The target, a host attachment protein from Sphingomonadales: MTLDHDTLVLVADGRKALFLRNHGDAQRIDLRTVAHQEREDRKDSDIKTAPAGQSPAPAGTGLGGGTMSEADFHQQEEDRFAKDLAEKVNAMALAKEFEALMVIAPARTMGVLRPLWHKEVTARLTGELVKDMTGRPIPDIEALLAGEAAPPA

The starting design, a 74-residue minibinder: SDPFEDIFLEIGERMVKNKVSSEEEFQLYIKEAERRLGKVVDPEEDPEYLEKFEHHMRIALEYARIMAERRANQ

Co-folded model of the target and the binder:
């Protein structure tokens, strides 16, 4: 696994993403932040649209979509965030904003991203690491990519 | 073979070629994509129609915005 100069590194989880570029090369990694993205807060919009949590339900079961359980809502938000990330990265690949991509994300985020990649992203994908690194300082991310971190669990 | 992907890729390329950078112009191209999709996809027969439409629309719009910013920074 090599991290060539100008490789785009996406470090993401269910609420945050960091876009980094390697200003160094495979032997001397030098990651610098070029963008970040945070989950949009759509909870207030859903609550205001359907106070007390219910949209009109379809006939039959009587339980419409849009269940308002907190666990289901948070899962939908994380999945929507990952979908938004995939859409942005797909657009960047179409615009040729990068020629090499490394993705670092926990399993759930990675699982949502993988089926959503456009072929232009897949063609540029040089590696994936299933790790939650968005809360770590950049030197820790550099060490992981240089092979100093423990192998993935 | 995916009409959403094919139509929105073409629409995105046209927005870039025509140097579209305003939201009003973006919306005209999105309406054209919707019209073309209506000829090959029946919204009532695809329960994922809105999700697919929004997904591919957002890719095309972001692509066009990236290219417009690139031009403005030249």
């Amino acid at each position: 696994m090599t991290l060539d100069h100008d490789t785009l590194v996406l470090v993401a989880d269910g609420r945050k993403a960091l876009f980094l570029r390697n200003h160094g090369d495979a032997q001397r990694i030098d990651l610098r932040t070029v963008a970040h993205q945070e989950r949009e807060d759509r909870k207030d919009s859903d609550i205001k649209t359907a106070p007390a949590g219910q949209s009109p339900a379809p006939a039959g079961t009587g339980l419409g979509g849009g269940t308002m359980s907190e666990a289901d809502f948070h899962q939908q938000e994380e999945d929507r965030f990952a979908k938004d990330l995939a859409e942005k990265v797909n657009a960047m690949a179409l615009a040729k904003e990068f020629e090499a991509l490394m993705v670092i994300a926990p399993a759930r985020t990675m699982g949502v991203l993988r089926p959503l990649w456009h072929k232009e992203v897949t063609a540029r994908l040089t590696g994936e690491l299933v790790k939650d690194m968005t809360g770590r300082p950049i030197p820790d991310i550099e060490a992981l990519l240089a092979g100093e971190a423990a192998p993935p669990a | 073979s995916d009409p959403f992907e094919d139509i929105f890729l073409e629409i995105g390329e046209r927005m870039v070629k025509n140097k579209v950078s305003s939201e009003e112009e973006f919306q005209l191209y999105i309406k054209e994509a919707e019209r073309r999709l209506g000829k090959v996809v029946d919204p009532e027969e695809d329960p994922e129609y809105l999700e697919k439409f929004e997904h591919h629309m957002r890719i095309a719009l972001e692509y066009a915005r990236i290219m417009a910013e690139r031009r403005a920074n030249q």

The site was a largely helical surface of the target, met mainly by binder helix 3. Binder His55, Arg58 and Glu62 faced a charged stretch containing target Lys83, Asp84, Glu87 and Lys88. Binder Tyr63, Ile66 and Met67 covered a nonpolar patch of target Ala91, Met92, Leu94 and Ala95, while helix 1 reached target Leu94 and His118. All structures and outcomes here were computed, not measured. Each candidate was built from the best design so far, the template, and compared with it.

The R70E variant was predicted to engage the target far less strongly than the template did. Binder Arg70, on helix 3, had formed a salt bridge with target Glu97 and a hydrogen bond to the backbone of target Ala95. The candidate could not be placed reliably, but glutamate would presumably lose both interactions and repel Glu97.

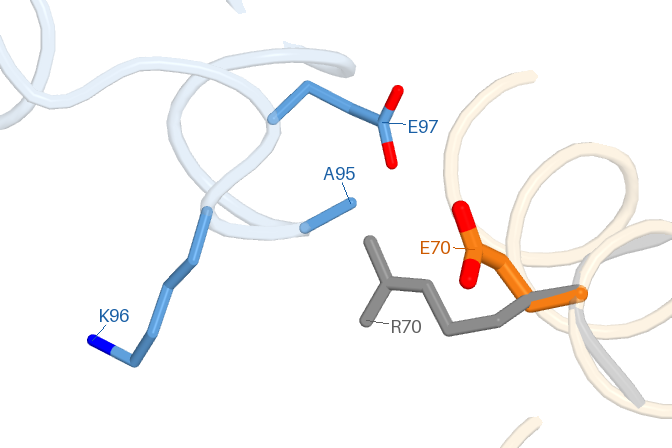
R70E is overlaid on the template's pose near target Ala95 and Glu97, with the old side chain gray, the new one orange and target residues blue. Dashes in these pictures mark polar contacts in a single prediction; only those that persist from model to model count as bonds in the text.

Carrying E5T+H55R, the modelled complex appeared much less stable. Binder Glu5, on helix 1, had hydrogen-bonded to target His118, while binder His55 lay against target Lys83, Glu87 and Leu116 and hydrogen-bonded to Glu87. No dependable arrangement emerged. Arginine may sit poorly beside Lys83, though either change could be responsible.

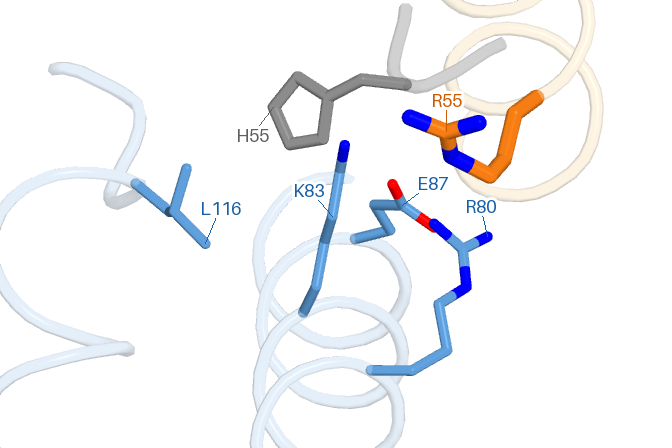
H55R is overlaid near target Lys83, Glu87 and Leu116.

The predicted outcome for K17E+L37I was a large loss. Neither binder Lys17 on helix 1 nor Leu37 on helix 2 had touched the target consistently, and the candidate's placement was uncertain, so the contacts do not explain this.

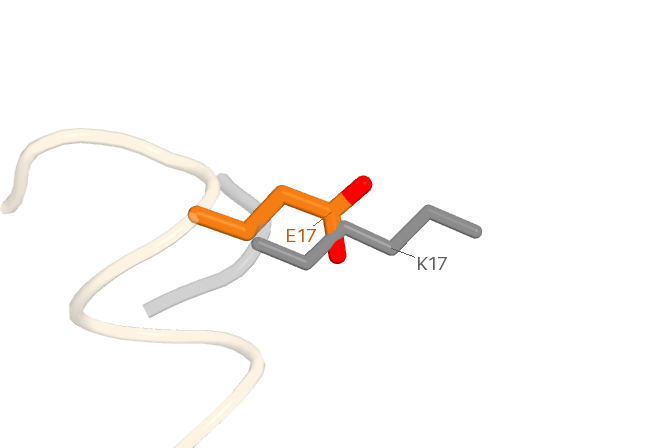
K17E is overlaid with no target residue close enough to draw.

D6E+H55K produced much looser computed binding, without a clear docking position. Binder Asp6 on helix 1 had no lasting target contact, so suspicion falls on replacing the His55 ring with another flexible cation near target Lys83. The paired change leaves that unproven.

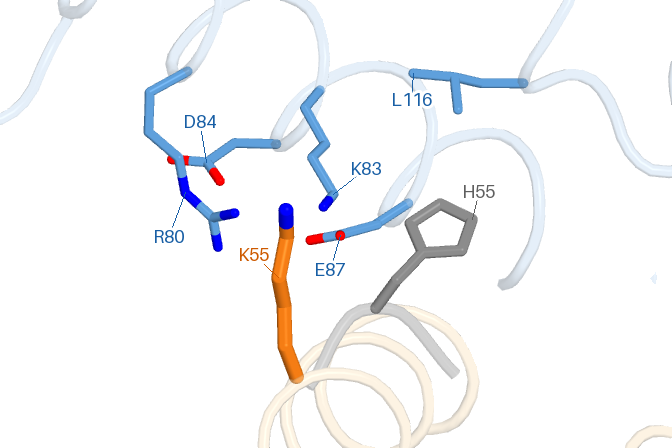
H55K is overlaid near target Lys83, Glu87 and Leu116.

I'd call M67Y a heavy loser for predicted binding. Binder Met67 had rested against target Ala95. The candidate found no trustworthy fit, perhaps because a rigid aromatic ring cannot settle where flexible methionine did.

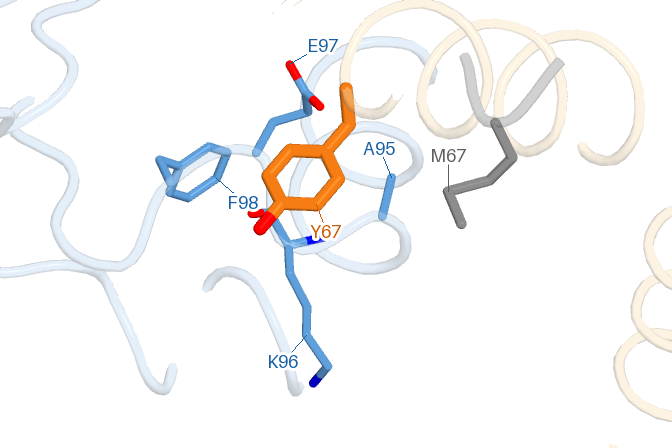
M67Y is overlaid near target Ala95, Lys96, Glu97 and Phe98.

Modelled binding strength for Y63K seemed far lower than for the template. Binder Tyr63 had covered target Ala91, Leu94 and Ala95. Lysine's position was unresolved, but it would probably trade a broad packing surface for a charge on a nonpolar patch.

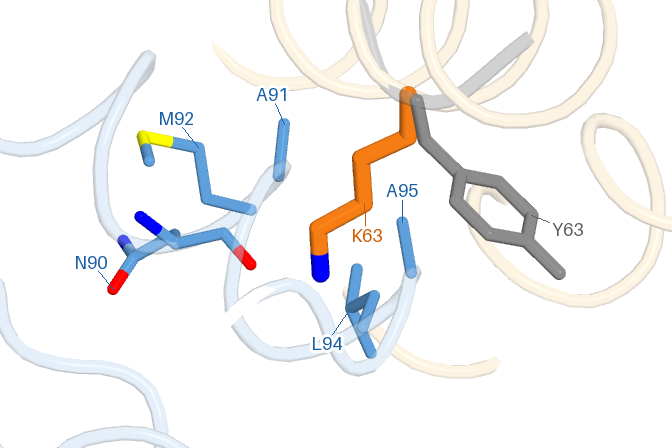
Y63K is overlaid near target Ala91, Leu94 and Ala95.

The E62L variant was predicted to engage the target more strongly than the template did. Binder Glu62 had formed a salt bridge with target Lys88 and touched Ala91; leucine instead nestled against target Glu87 and Ala91. Binder Glu5 also lost its hydrogen bond to target His118. Exposed salt bridges often contribute little, and removing a negative charge near Glu87 while adding nonpolar surface may have outweighed these losses. This candidate became the template.

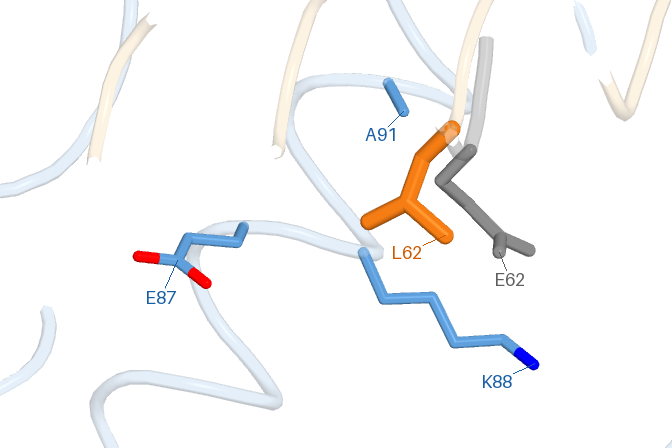
E62L is shown with target Glu87, Lys88 and Ala91.

With I59T, the computed complex appeared far less stable than the new template. Binder Ile59, on helix 3, had leaned on target Glu87 and Asn90. No reliable placement was found, and the smaller, more polar threonine may have supplied too little packing in this background.

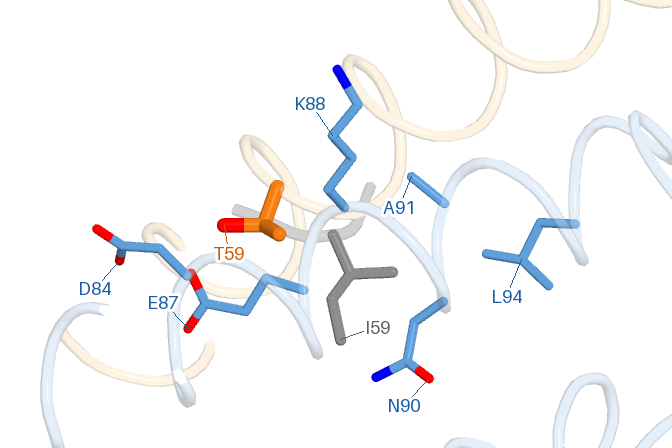
I59T is overlaid near target Glu87, Asn90 and Ala91.

For H55F, the predicted outcome was a large loss, with the binding geometry unsettled. Phenylalanine keeps a ring but cannot make the hydrogen bond from binder His55 to target Glu87, suggesting that histidine's polarity or compact size mattered.

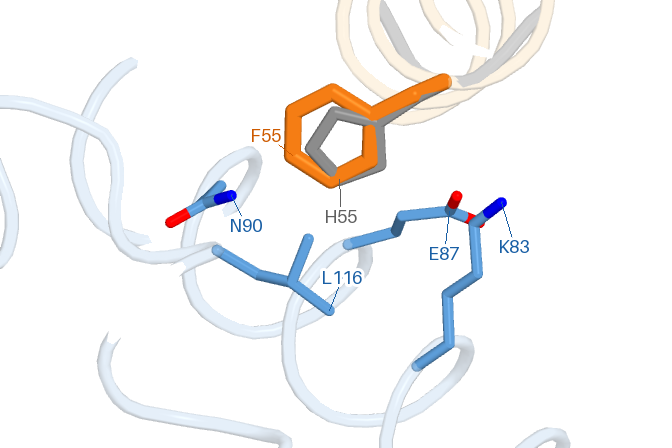
H55F is overlaid near target Lys83, Glu87 and Leu116.

E5R produced far looser modelled binding. In this template, binder Glu5 lay against target His118 and Lys119. The candidate had no convincing placement, and a positive charge beside Lys119 is one plausible reason.

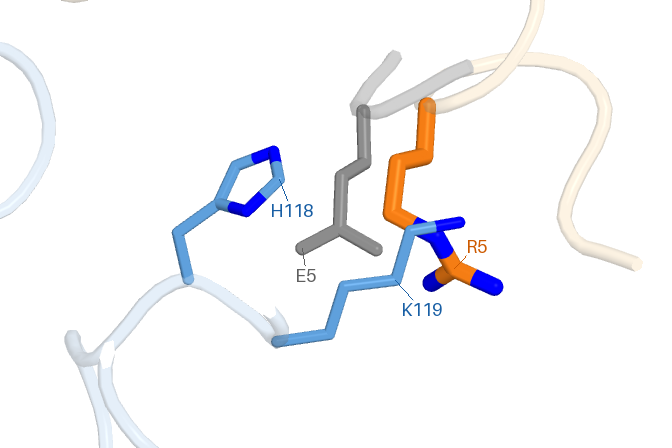
E5R is overlaid near target His118 and Lys119.

I'd call E5L a loser by a wide predicted margin. It too gave no dependable structure. Since leucine is neutral, repulsion cannot be the whole story at binder position 5; target His118 and Lys119 seemed to favor glutamate itself.

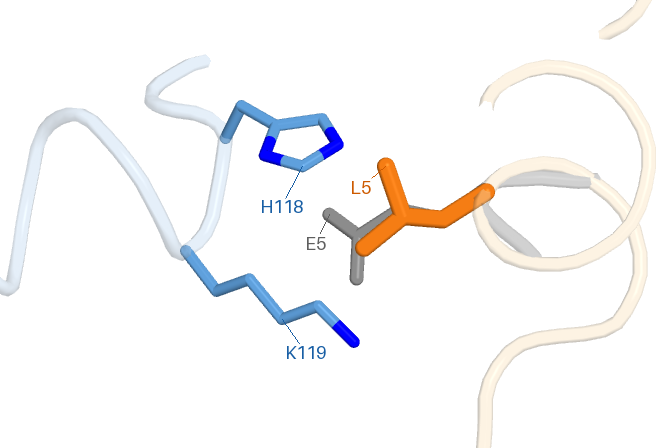
E5L is overlaid near target His118 and Lys119.

Computed binding strength for R35E+L37I seemed higher than for the template. Neither helix 2 position held a target contact before or after. Elsewhere, binder His55 gained a hydrogen bond to the backbone of target Leu116 and gave up its contacts with Lys83 and Glu87. The effect was presumably indirect, and neither change can be credited alone. Both were carried forward alongside E62L.

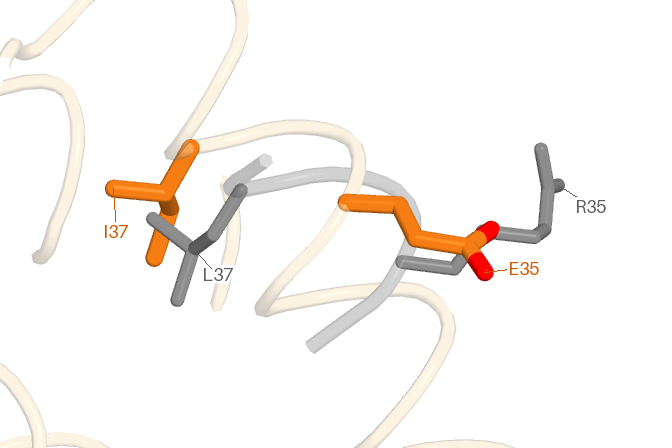
R35E+L37I is shown with no target residue close enough to draw.

Made on this template, the R70E variant was predicted to engage the target much less strongly. Binder Arg70 had held target Ala95 and Glu97, whereas glutamate found no steady partner. The binder shifted, and its Glu5 and Asp6 lost polar links to target Lys119, as did its His55 to target Leu116. Charge reversal near Glu97 apparently unsettled even distant contacts.

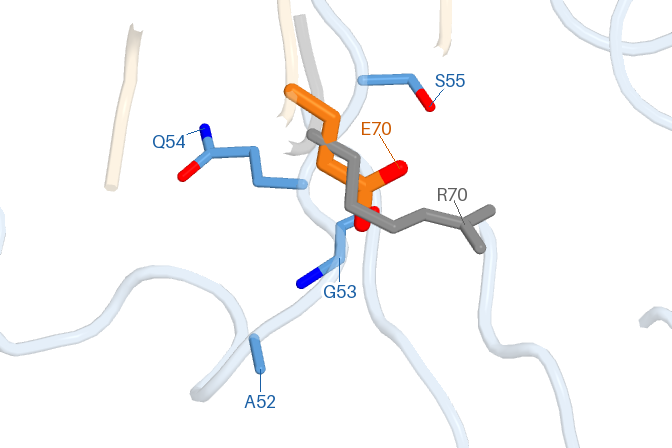
R70E is shown near target Ala52, Gly53, Gln54 and Ser55, with the old binder laid onto the new pose.

Carrying L9N+I59F, the modelled complex appeared far less stable, and its arrangement was doubtful. Binder Leu9 on helix 1 had touched target Leu94 and His118, and binder Ile59 had touched target Glu87 and Asn90. Asparagine may have weakened nonpolar packing, phenylalanine may have crowded the interface, or both.

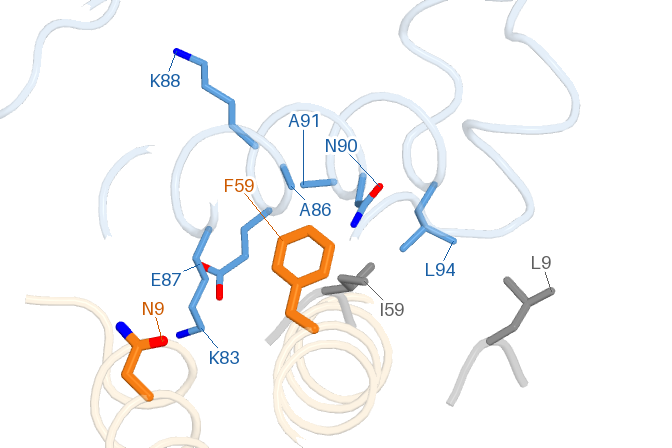
L9N+I59F is shown with target Glu87, Asn90 and Leu94.

The predicted outcome for F26M+I59T was a gain. Binder position 26, on helix 2, had no persistent target contact with either side chain. Where binder Ile59 had packed against target Glu87 and Asn90, threonine both touched and hydrogen-bonded to Asn90. Binder His55 regained its contacts with target Glu87 and binder Arg58 gained a salt bridge with target Asp84, although binder Leu9 left target Leu94. Recall that I59T alone had fared badly on an earlier template. Its value may therefore depend on F26M, R35E+L37I or both. This candidate became the template.

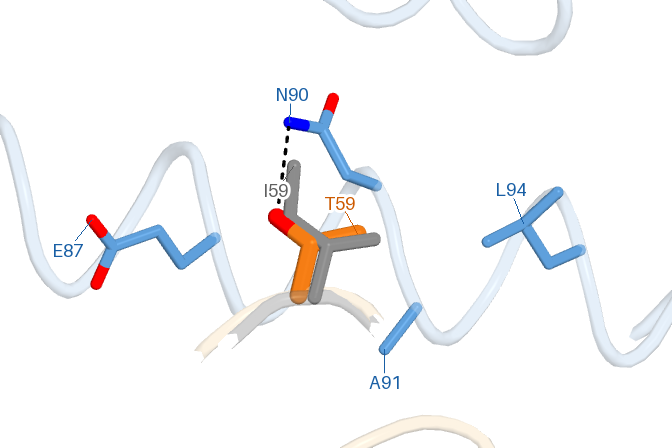
I59T is shown with target Glu87, Asn90, Ala91 and Leu94.

E5K+L62R produced much looser computed binding. Binder Glu5 had lain against target His118 and Lys119 and hydrogen-bonded to the Lys119 backbone; lysine only grazed His118. Binder Leu62 had touched target Glu87, and arginine kept that contact while adding packing on Lys88 and a salt bridge with Asp84. New contacts evidently do not guarantee a gain. Losing Glu5 fits the earlier results, though Arg62 may share the blame.

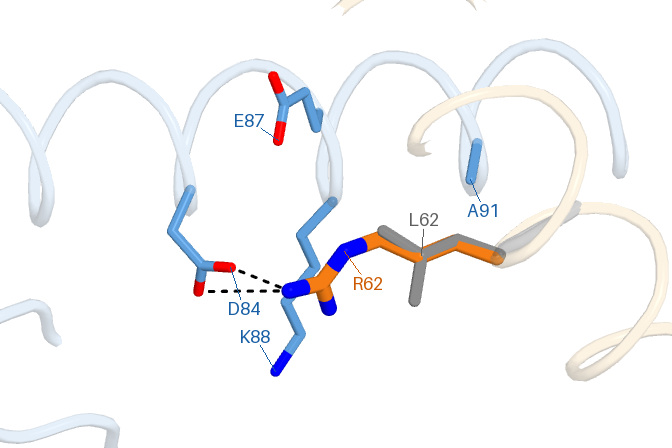
L62R is shown with target Asp84, Glu87 and Lys88.

I'd call E5L+Y63K a severe loser for predicted binding, and it could not be docked with confidence. It replaced binder Glu5 beside target His118 and Lys119, and binder Tyr63 over the nonpolar patch. Each change had already been costly alone.

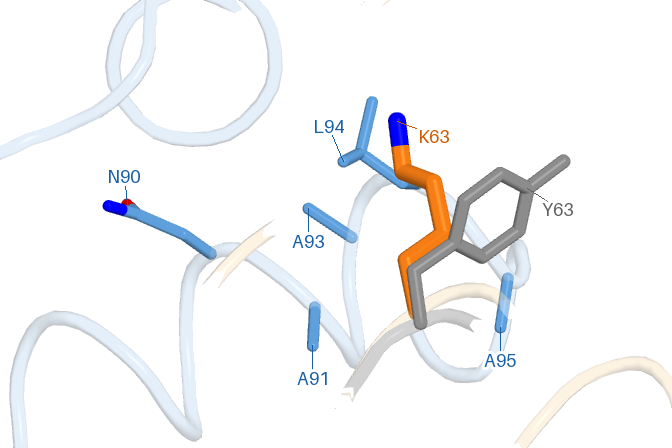
Y63K is overlaid near target Ala91, Leu94 and Ala95.

Modelled binding strength for R58H+Y63F seemed far lower than for the template, with no settled geometry. Binder Arg58 had formed salt bridges with target Asp84 and Glu87, which a shorter, mostly neutral histidine would struggle to keep. Phenylalanine preserves the ring that covered target Ala91, Leu94 and Ala95, but a role for the tyrosine hydroxyl cannot be excluded.

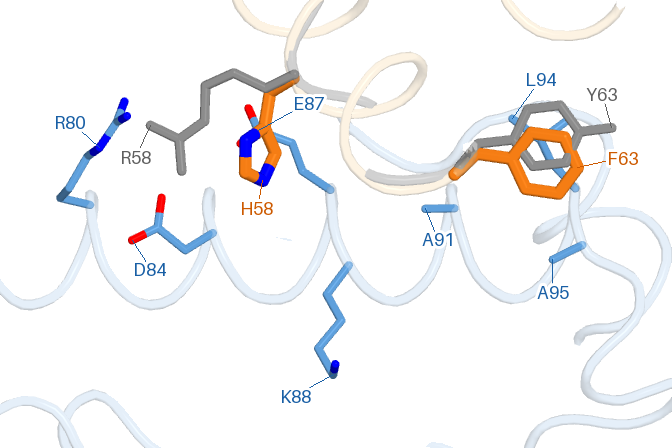
R58H+Y63F is overlaid near target Asp84, Glu87, Ala91, Leu94 and Ala95.

The best design overall carried F26M+R35E+L37I+I59T+E62L and was predicted to bind far better than the start, with a confidently modelled interface: SDPFEDIFLEIGERMVKNKVSSEEEMQLYIKEAEERIGKVVDPEEDPEYLEKFEHHMRTALLYARIMAERRANQ

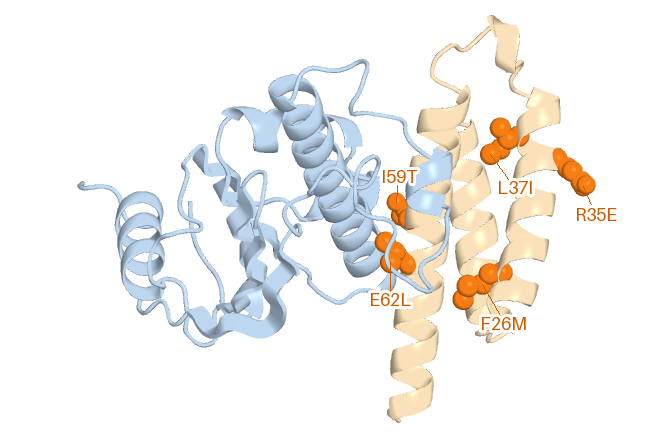
The final complex has the target pale blue and the binder pale orange, with side chains that differ from the start as orange spheres.

For this target, the predictions favor a binder helix that matches nonpolar and charged regions in turn. Binder Tyr63, Ile66 and Met67 supply aromatic and aliphatic cover for the patch around target Ala91 and Ala95. Arginines flank them, with binder Arg58 pairing with target Asp84 and Glu87, and binder Arg70 with target Glu97. Binder Glu54 also pairs with target Lys83, although neither it nor Ile66 was varied.

The predictions also favor histidine at binder position 55, bridging target Glu87 and Leu116, leucine at 62 against target Glu87, and glutamate at 5 beside target His118 and Lys119. Threonine at binder position 59 suits target Asn90, but was favored only together with the helix 2 changes. They disfavor an acid at binder position 70, lysine at 63, tyrosine at 67, and every replacement tried for Glu5 or His55.